The starting design was a helical minibinder of 78 residues, set against the head-tail adaptor protein of Kleczkowskavirus.

Target sequence: MANILDETIEAEAVPVDVLRQSAGAYVHGEWVPGVETPETITATVQPVTGKELRDMEEGVRNEARFSLWTRSAIATDEFVIYGGSKYRVMTSIPRPEGGFTKAILGLTNS

Starting binder: SNWIYEAIFAGLQTLIRRLARTDRRGFKRYIRRFIRRAEEQFMSESVAQQLIDLLDGFSFSDSIDDLIDDLQEVLDNN

Folding the sequences together gives this model.
Amino acid sequence: MANILDETIEAEAVPVDVLRQSAGAYVHGEWVPGVETPETITATVQPVTGKELRDMEEGVRNEARFSLWTRSAIATDEFVIYGGSKYRVMTSIPRPEGGFTKAILGLTNS
Amino acid sequence: SNWIYEAIFAGLQTLIRRLARTDRRGFKRYIRRFIRRAEEQFMSESVAQQLIDLLDGFSFSDSIDDLIDDLQEVLDNN
């Protein structure tokens, strides 16, 4: 069934790049570091709301900037390029009933 | 919380922010239509009416962020 979620989240989705992380490995006794591979997904991205911030722990609240909805896989500690800036996926919450994943993007300040 | 209402809210917020920038004349009409479509498929009449009441009371002299927070509160509480 085409439903209101498909018509809005999909219709408002924009392309964003996710930086996928591979694990490093030892090859013949030498460490080979993992790589960061960009993949373009479509996602609806919005500023976190005051309500969402009130529900977050203080440390997370200070770093959180955007909520993101996508049908693509997205995982905690991957990075998303949005608006020319790099953000860390702070949380990833699957919503399998609708076939979407919700993620919170935050500052990458190390 | 209710995952359907979270997804409805994601769509609602995106629409509100876009219309506030691009079509203030149609703002309430299109958002009301979205809410009525959500009512037909997923949302109780009581919840939809609460959202519509908030929308109808909104004026652009007020903050759209405050409207968005209020709408989210309704959905999160139901």

The binder's first helix ran across the target's Leu5, Trp69 and Gln46, with salt bridges to Arg95 and Glu12 on either side. Its second helix leaned on the target's N-terminal region around Ile4 and Thr8, and its fourth met a polar stretch from Thr49 to Asp55. All structures, and every verdict on whether binding rose, fell or held steady, were computed rather than measured. Each variant was made from the best design so far and compared with it, and its mutations were kept only if it did better.

W3N/A10L/A38F was predicted to be tolerated, with no net gain. Binder Asn3 hydrogen-bonded to the target's Glu97, where tryptophan had packed. Leu10 reached the target's Ile9 and Thr44 but lost alanine's backbone hydrogen bond to Gln46, and Phe38 settled against target Ile4. The gains and losses may have cancelled.

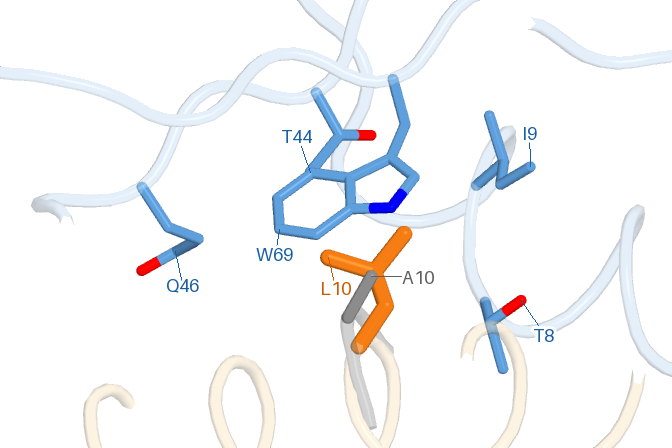
A10L is shown near target Ile9, Thr44, Gln46 and Trp69, with the old side chain gray, the new one orange and target residues blue. The close-ups each come from a single predicted structure, whose polar contacts are dashed; some don't hold up in repeat predictions, and the text doesn't count them.

F9S/R37Q/D76E left predicted binding about the same. The binder gave up Phe9's packing against target Thr49 and its salt bridges to target Glu7 and Lys51, although Glu76 still lay against that lysine. These contacts appear to have been dispensable here.

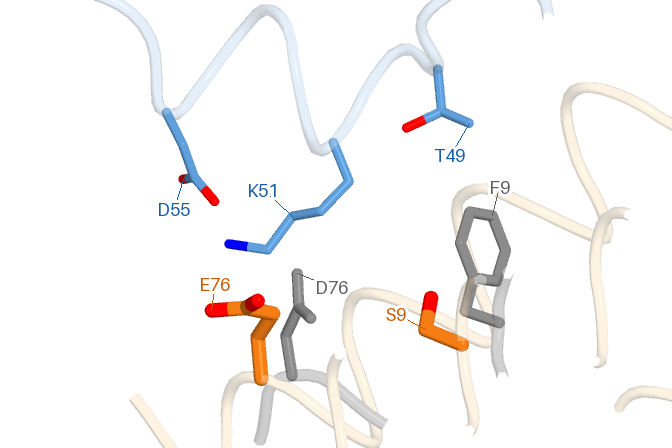
D76E and F9S are shown with target Thr49, Lys51 and Asp55.

I68Q was predicted to destabilize the complex. Binder Ile68 had only grazed target Thr49, yet the variant could not be placed reliably on the target. So faint a contact explains little, though a polar glutamine might disturb the binder's own packing.

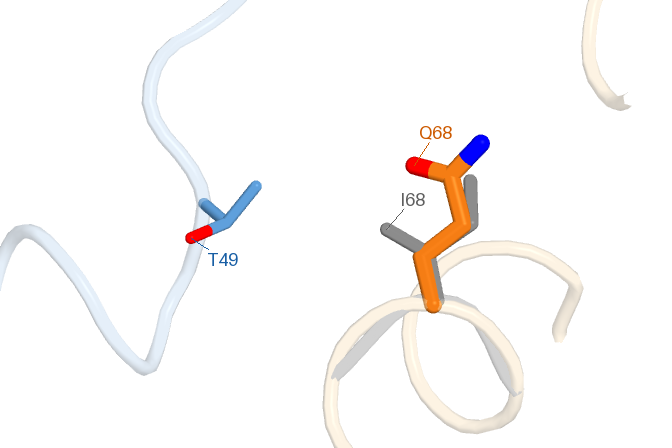
I68Q is shown beside target Thr49, with the variant laid onto the earlier design's pose.

W3H/E6Y/A10T was expected to hurt. It replaced the tryptophan resting on target Glu97 and Gly98, the glutamate paired with target Arg95, and the alanine against target Trp69. No trustworthy binding arrangement emerged, and the blame cannot be divided among the three.

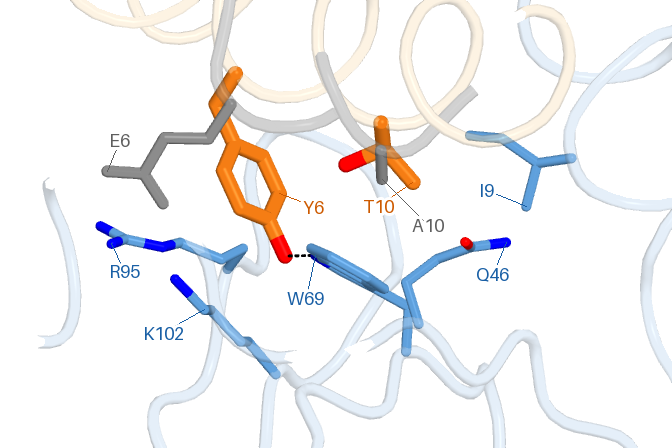
E6Y and A10T appear with target Gln46, Trp69 and Arg95.

The R17G/R18V/F34L variant was predicted to bind more weakly, and its position on the target was uncertain. Previously, Arg17 had lain against target Pro47, Arg18 had paired with target Glu12, and Phe34 had covered target Ile4 and Thr8. Smaller side chains might fall short of these partners, and glycine can also loosen a helix.

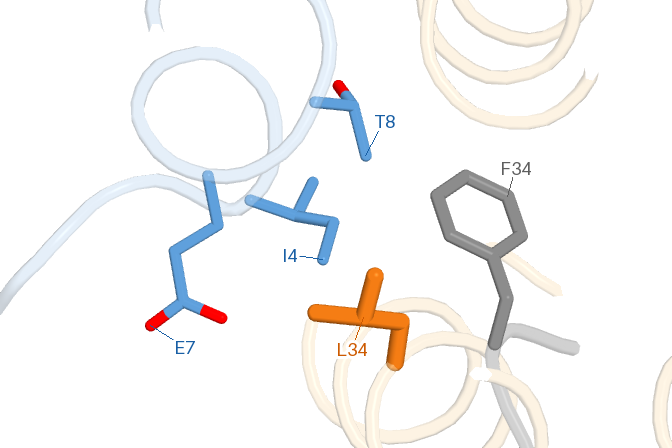
F34L is shown with target Ile4, Glu7 and Thr8.

With T14V/F42Y/E73D, the modelled interface held steady. Val14 packed against target Glu12 and Gln46 without threonine's hydrogen bond, while Tyr42 formed one to target Asn3. The shorter Asp73 stayed against target Lys51 but lost the salt bridge to Arg54.

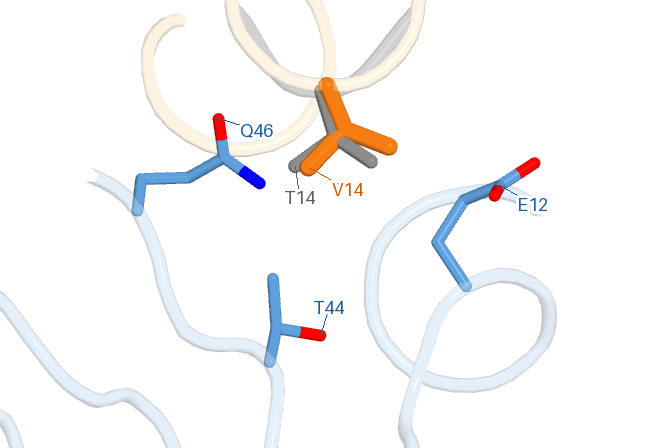
T14V is shown with target Glu12, Thr44 and Gln46.

W3K/I8D/D69S was predicted to be damaging. It removed the binder's Trp3 ring, put a charge close to the target's hydrophobic Leu5, and replaced the aspartate that hydrogen-bonded to the backbone of target Gly50. Any of these could matter, but the model was too uncertain to show the new contacts.

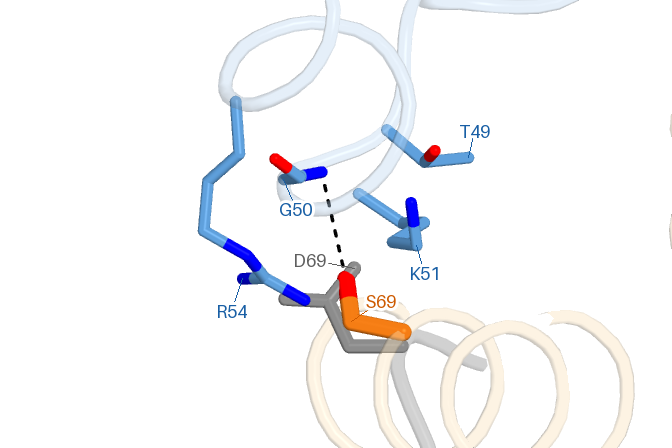
D69S appears beside target Thr49, Gly50, Lys51 and Arg54.

A7L was predicted to stabilize the complex. Alanine had reached only the target's Leu5, whereas leucine also reached Ile9 and Phe100 and made a backbone hydrogen bond to Thr8. The larger side chain probably filled a hydrophobic patch that alanine had left underused. This variant became the best design so far.

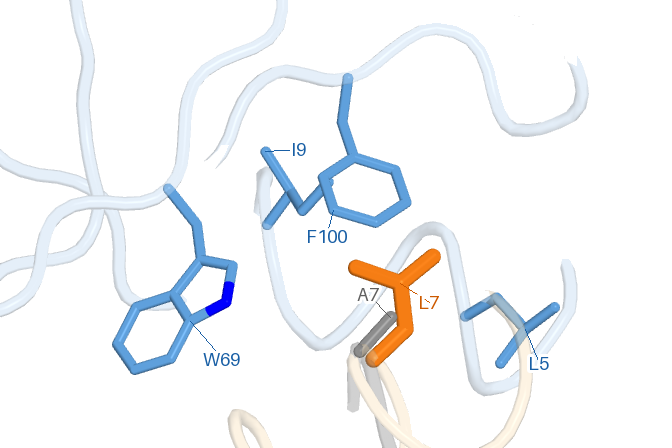
A7L is shown among target Leu5, Ile9, Trp69 and Phe100.

With L7M/I52L/L54A, the modelled interface deteriorated. Met7 exchanged target Ile9 for Trp69, and binder Asp69 lost its hydrogen bonds to the backbone of target Gly50 and Lys51. Binder positions 52 and 54, in the third helix, had no lasting contact with the target, so any effect from them was presumably indirect, perhaps through the binder's fold.

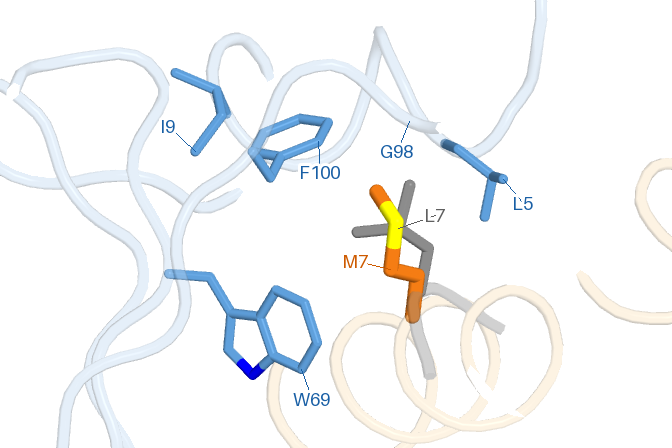
L7M is shown with target Leu5, Ile9, Trp69 and Phe100.

Weaker binding was predicted for W3N/E6Y/F42L. In the best design so far, Trp3 spread across the target's Leu5, Arg95, Glu97, Gly98 and Phe100, and Asn3 held none of them. Tyr6 gained packing and a hydrogen bond to target Lys102 at the cost of the Arg95 salt bridge. Leu42 touched target Met1 in place of Asn3, Ile4 and Leu5. Lost aromatic packing is a plausible cause, although W3N had been tolerated in other company.

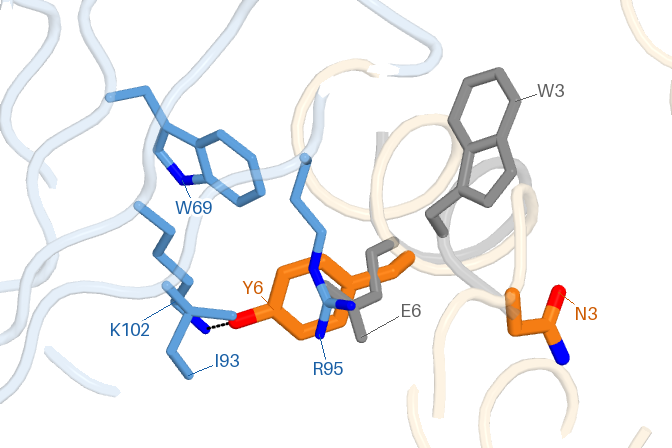
W3N and E6Y appear with target Trp69, Arg95 and Lys102, with the old binder laid onto the new pose.

Y5H/G11A/T14V was predicted to bind much more tightly. Ala11 rested on target Thr8, which glycine had scarcely reached, and alanine also favors a helix. Val14 replaced a hydrogen bond to target Gln46 with packing, while His5, like the tyrosine before it, stayed off the target. T14V had earlier been part of a neutral variant, which makes Ala11 an appealing explanation, but no variant isolated it. All three mutations were carried forward.

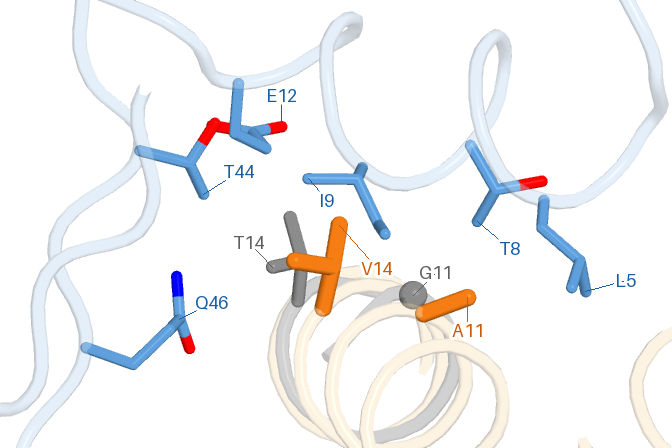
T14V and G11A are shown with target Thr8, Glu12 and Gln46.

L7F/Q13L/V14Y was predicted to be severely damaging. Phe7 still met the target's Ile9 and Phe100 and added Leu5, and Leu13 touched target Gln46 and Thr49. Tyr14 kept target Glu12 but lost Gln46, and binder Ala10 came away from target Ile9. These modest changes hardly explain so large a drop, though two bulky rings may have kept the helix from seating well.

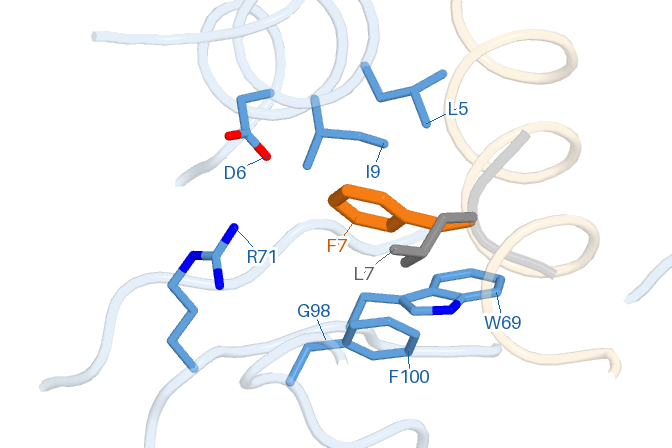
L7F is shown among target Leu5, Ile9, Trp69 and Phe100.

S1Q made no appreciable difference to predicted binding. The binder's first residue had only brushed target Arg95, and glutamine found no regular partner, as might be expected at a loose chain end.

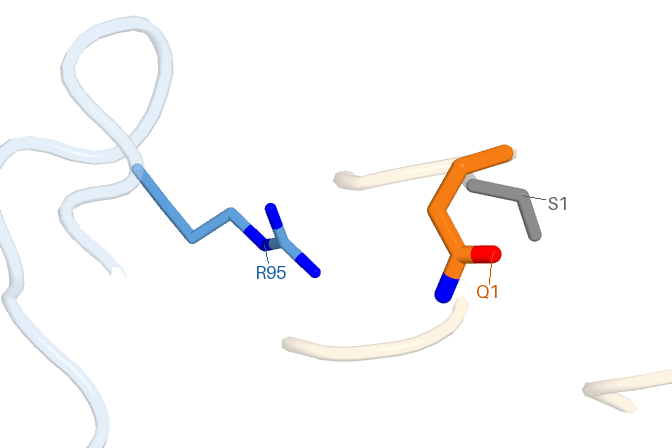
S1Q is shown with target Arg95.

A10N/R17Y/D76K was expected to hurt badly. Asn10 kept alanine's contacts and added a hydrogen bond to target Thr44. Lys76 paired with target Asp55, where aspartate had paired with Lys51, and Tyr17 lost arginine's packing against target Pro47. The new polar contacts evidently did not compensate, perhaps because an amide is costly to bury beside the target's Ile9 and Trp69.

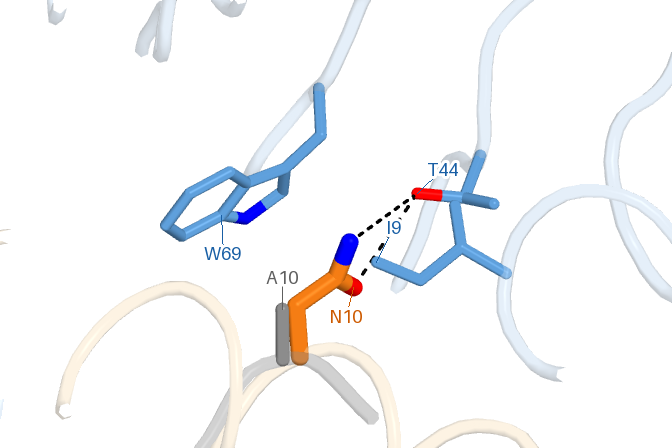
A10N appears with target Ile9, Thr44 and Trp69.

The modelled interface deteriorated sharply with Q72V. Binder Gln72 had hydrogen-bonded to the target's Thr49 and lain against Lys51 and Glu52. Valine kept only Lys51, and nearby binder Asp69 lost part of its hold on target Gly50 and Lys51. This single mutation suggests that glutamine's reach and polar tip help anchor the fourth helix.

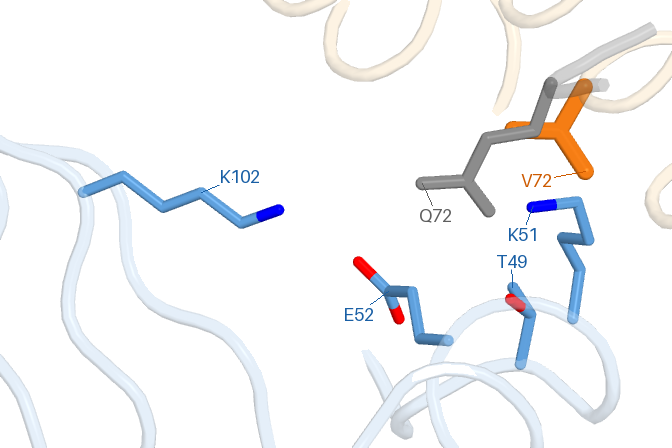
Q72V is shown with target Thr49, Lys51 and Glu52.

L7G/I8T/R18K was predicted to destabilize the complex greatly. Gly7 left the target's Ile9 and Phe100 almost untouched, and Thr8 only skimmed target Leu5, where isoleucine had packed. Lys18 preserved the salt bridge to target Glu12, so the loss of hydrophobic bulk is the likelier cause.

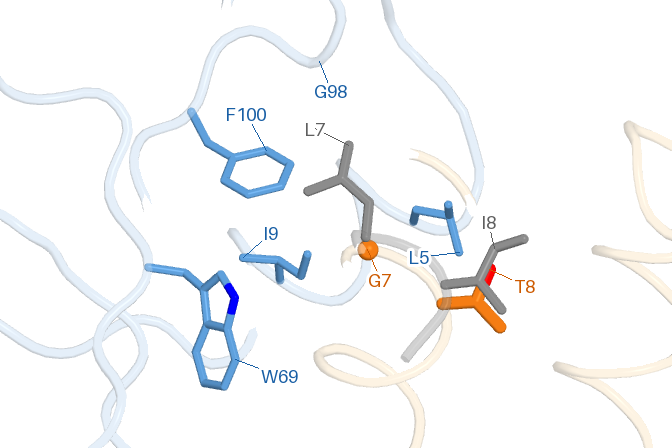
L7G and I8T appear with target Leu5, Ile9 and Phe100.

Much weaker binding was predicted for L7V/I8T/R17G. Val7 touched the target's Leu5 and Trp69 instead of Ile9 and Phe100, Thr8 stayed against target Leu5, and Gly17 let go of target Pro47. Valine may be too short for this patch, and all three replacements are less suited to a helix than the residues they displaced.

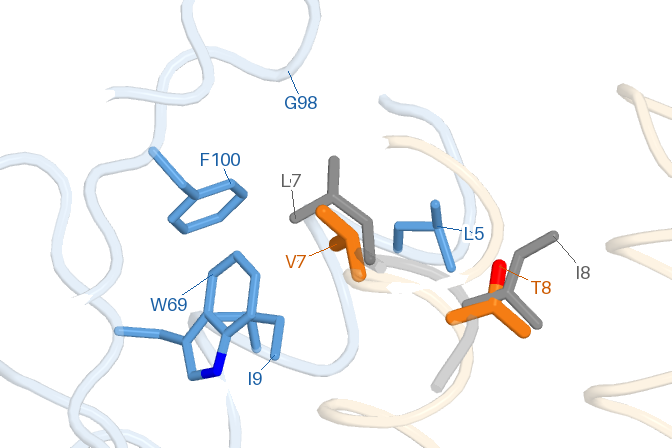
L7V and I8T are shown with target Leu5, Ile9, Trp69 and Phe100.

F34S was predicted to be highly damaging. The binder's phenylalanine had covered Ile4, Leu5 and Thr8 on the target's N-terminal helix, and serine engaged none of them. Binder Leu7 also slipped off target Ile9. A small polar side chain apparently cannot stand in for the ring on this largely nonpolar surface.

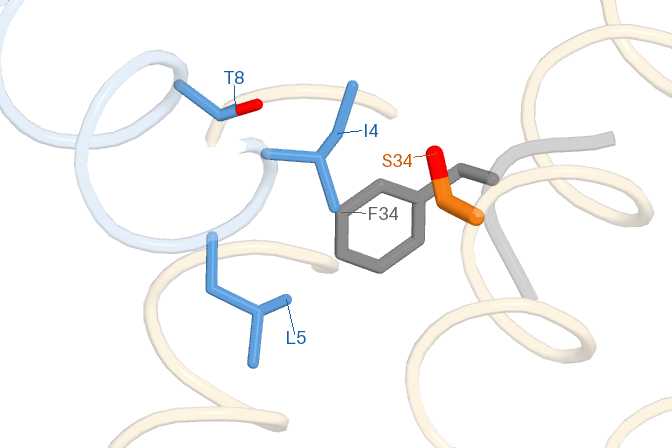
F34S is shown with target Ile4, Leu5 and Thr8.

With L7M/F9A/I52L, the modelled interface improved, and the mutations were kept. Flexible Met7 retained the target's Ile9 and Phe100 while adding Leu5 and Trp69. Ala9 gave up target Thr49, Leu52 remained off the interface, and binder Glu73 regained its salt bridge to target Arg54. L7M and I52L had fared worse alongside L54A, so the difference may lie in L54A, in F9A or in the mutations adopted in between.

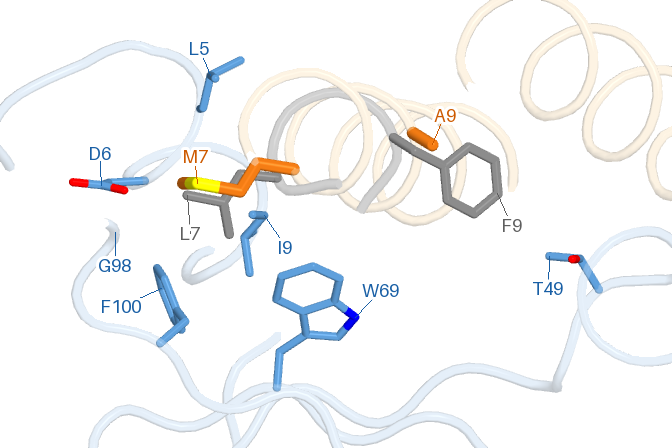
L7M and F9A appear with target Leu5, Ile9, Thr49, Trp69 and Phe100.

That variant was the best design overall. It carried Y5H/A7M/F9A/G11A/T14V/I52L relative to the start, had a confidently modelled interface, and was predicted to bind much more tightly than the starting design.

Final binder: SNWIHEMIAAALQVLIRRLARTDRRGFKRYIRRFIRRAEEQFMSESVAQQLLDLLDGFSFSDSIDDLIDDLQEVLDNN

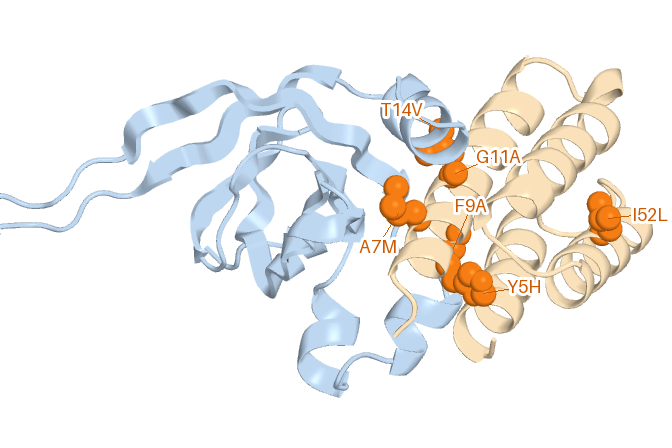
The whole final complex is shown with the target pale blue, the binder pale orange and the side chains that differ from the start as orange spheres.

Against this target, the predictions favor a binder that covers the hydrophobic patch of Leu5, Ile9, Trp69 and Phe100 with a closely fitted helix. Binder position 7 did best with leucine or methionine, while variants with glycine, valine or phenylalanine there fared far worse, always alongside other mutations. Around it, the favored binder has Trp3 and Ile8 for nonpolar packing, small alanines at 10 and 11, and a compact valine at 14. Its Gln13 and Arg17 lie against the target's Gln46 and Pro47.

The predictions also favor an anchor on each of two other helices, both supported by single mutations. One is a large hydrophobic side chain, binder Phe34, against the target's N-terminal helix. The other is a long hydrogen-bonding one, binder Gln72, at target Thr49, accompanied by binder Ile68 and by acidic residues facing target Lys51 and Arg54. Binder positions 1 and 9 and some outer salt bridges appear more forgiving. The changes to avoid are shrinking the anchors, putting glutamine at 68 and, more tentatively, adding glycines, extra bulky rings or buried polar groups to the contact face of the first helix.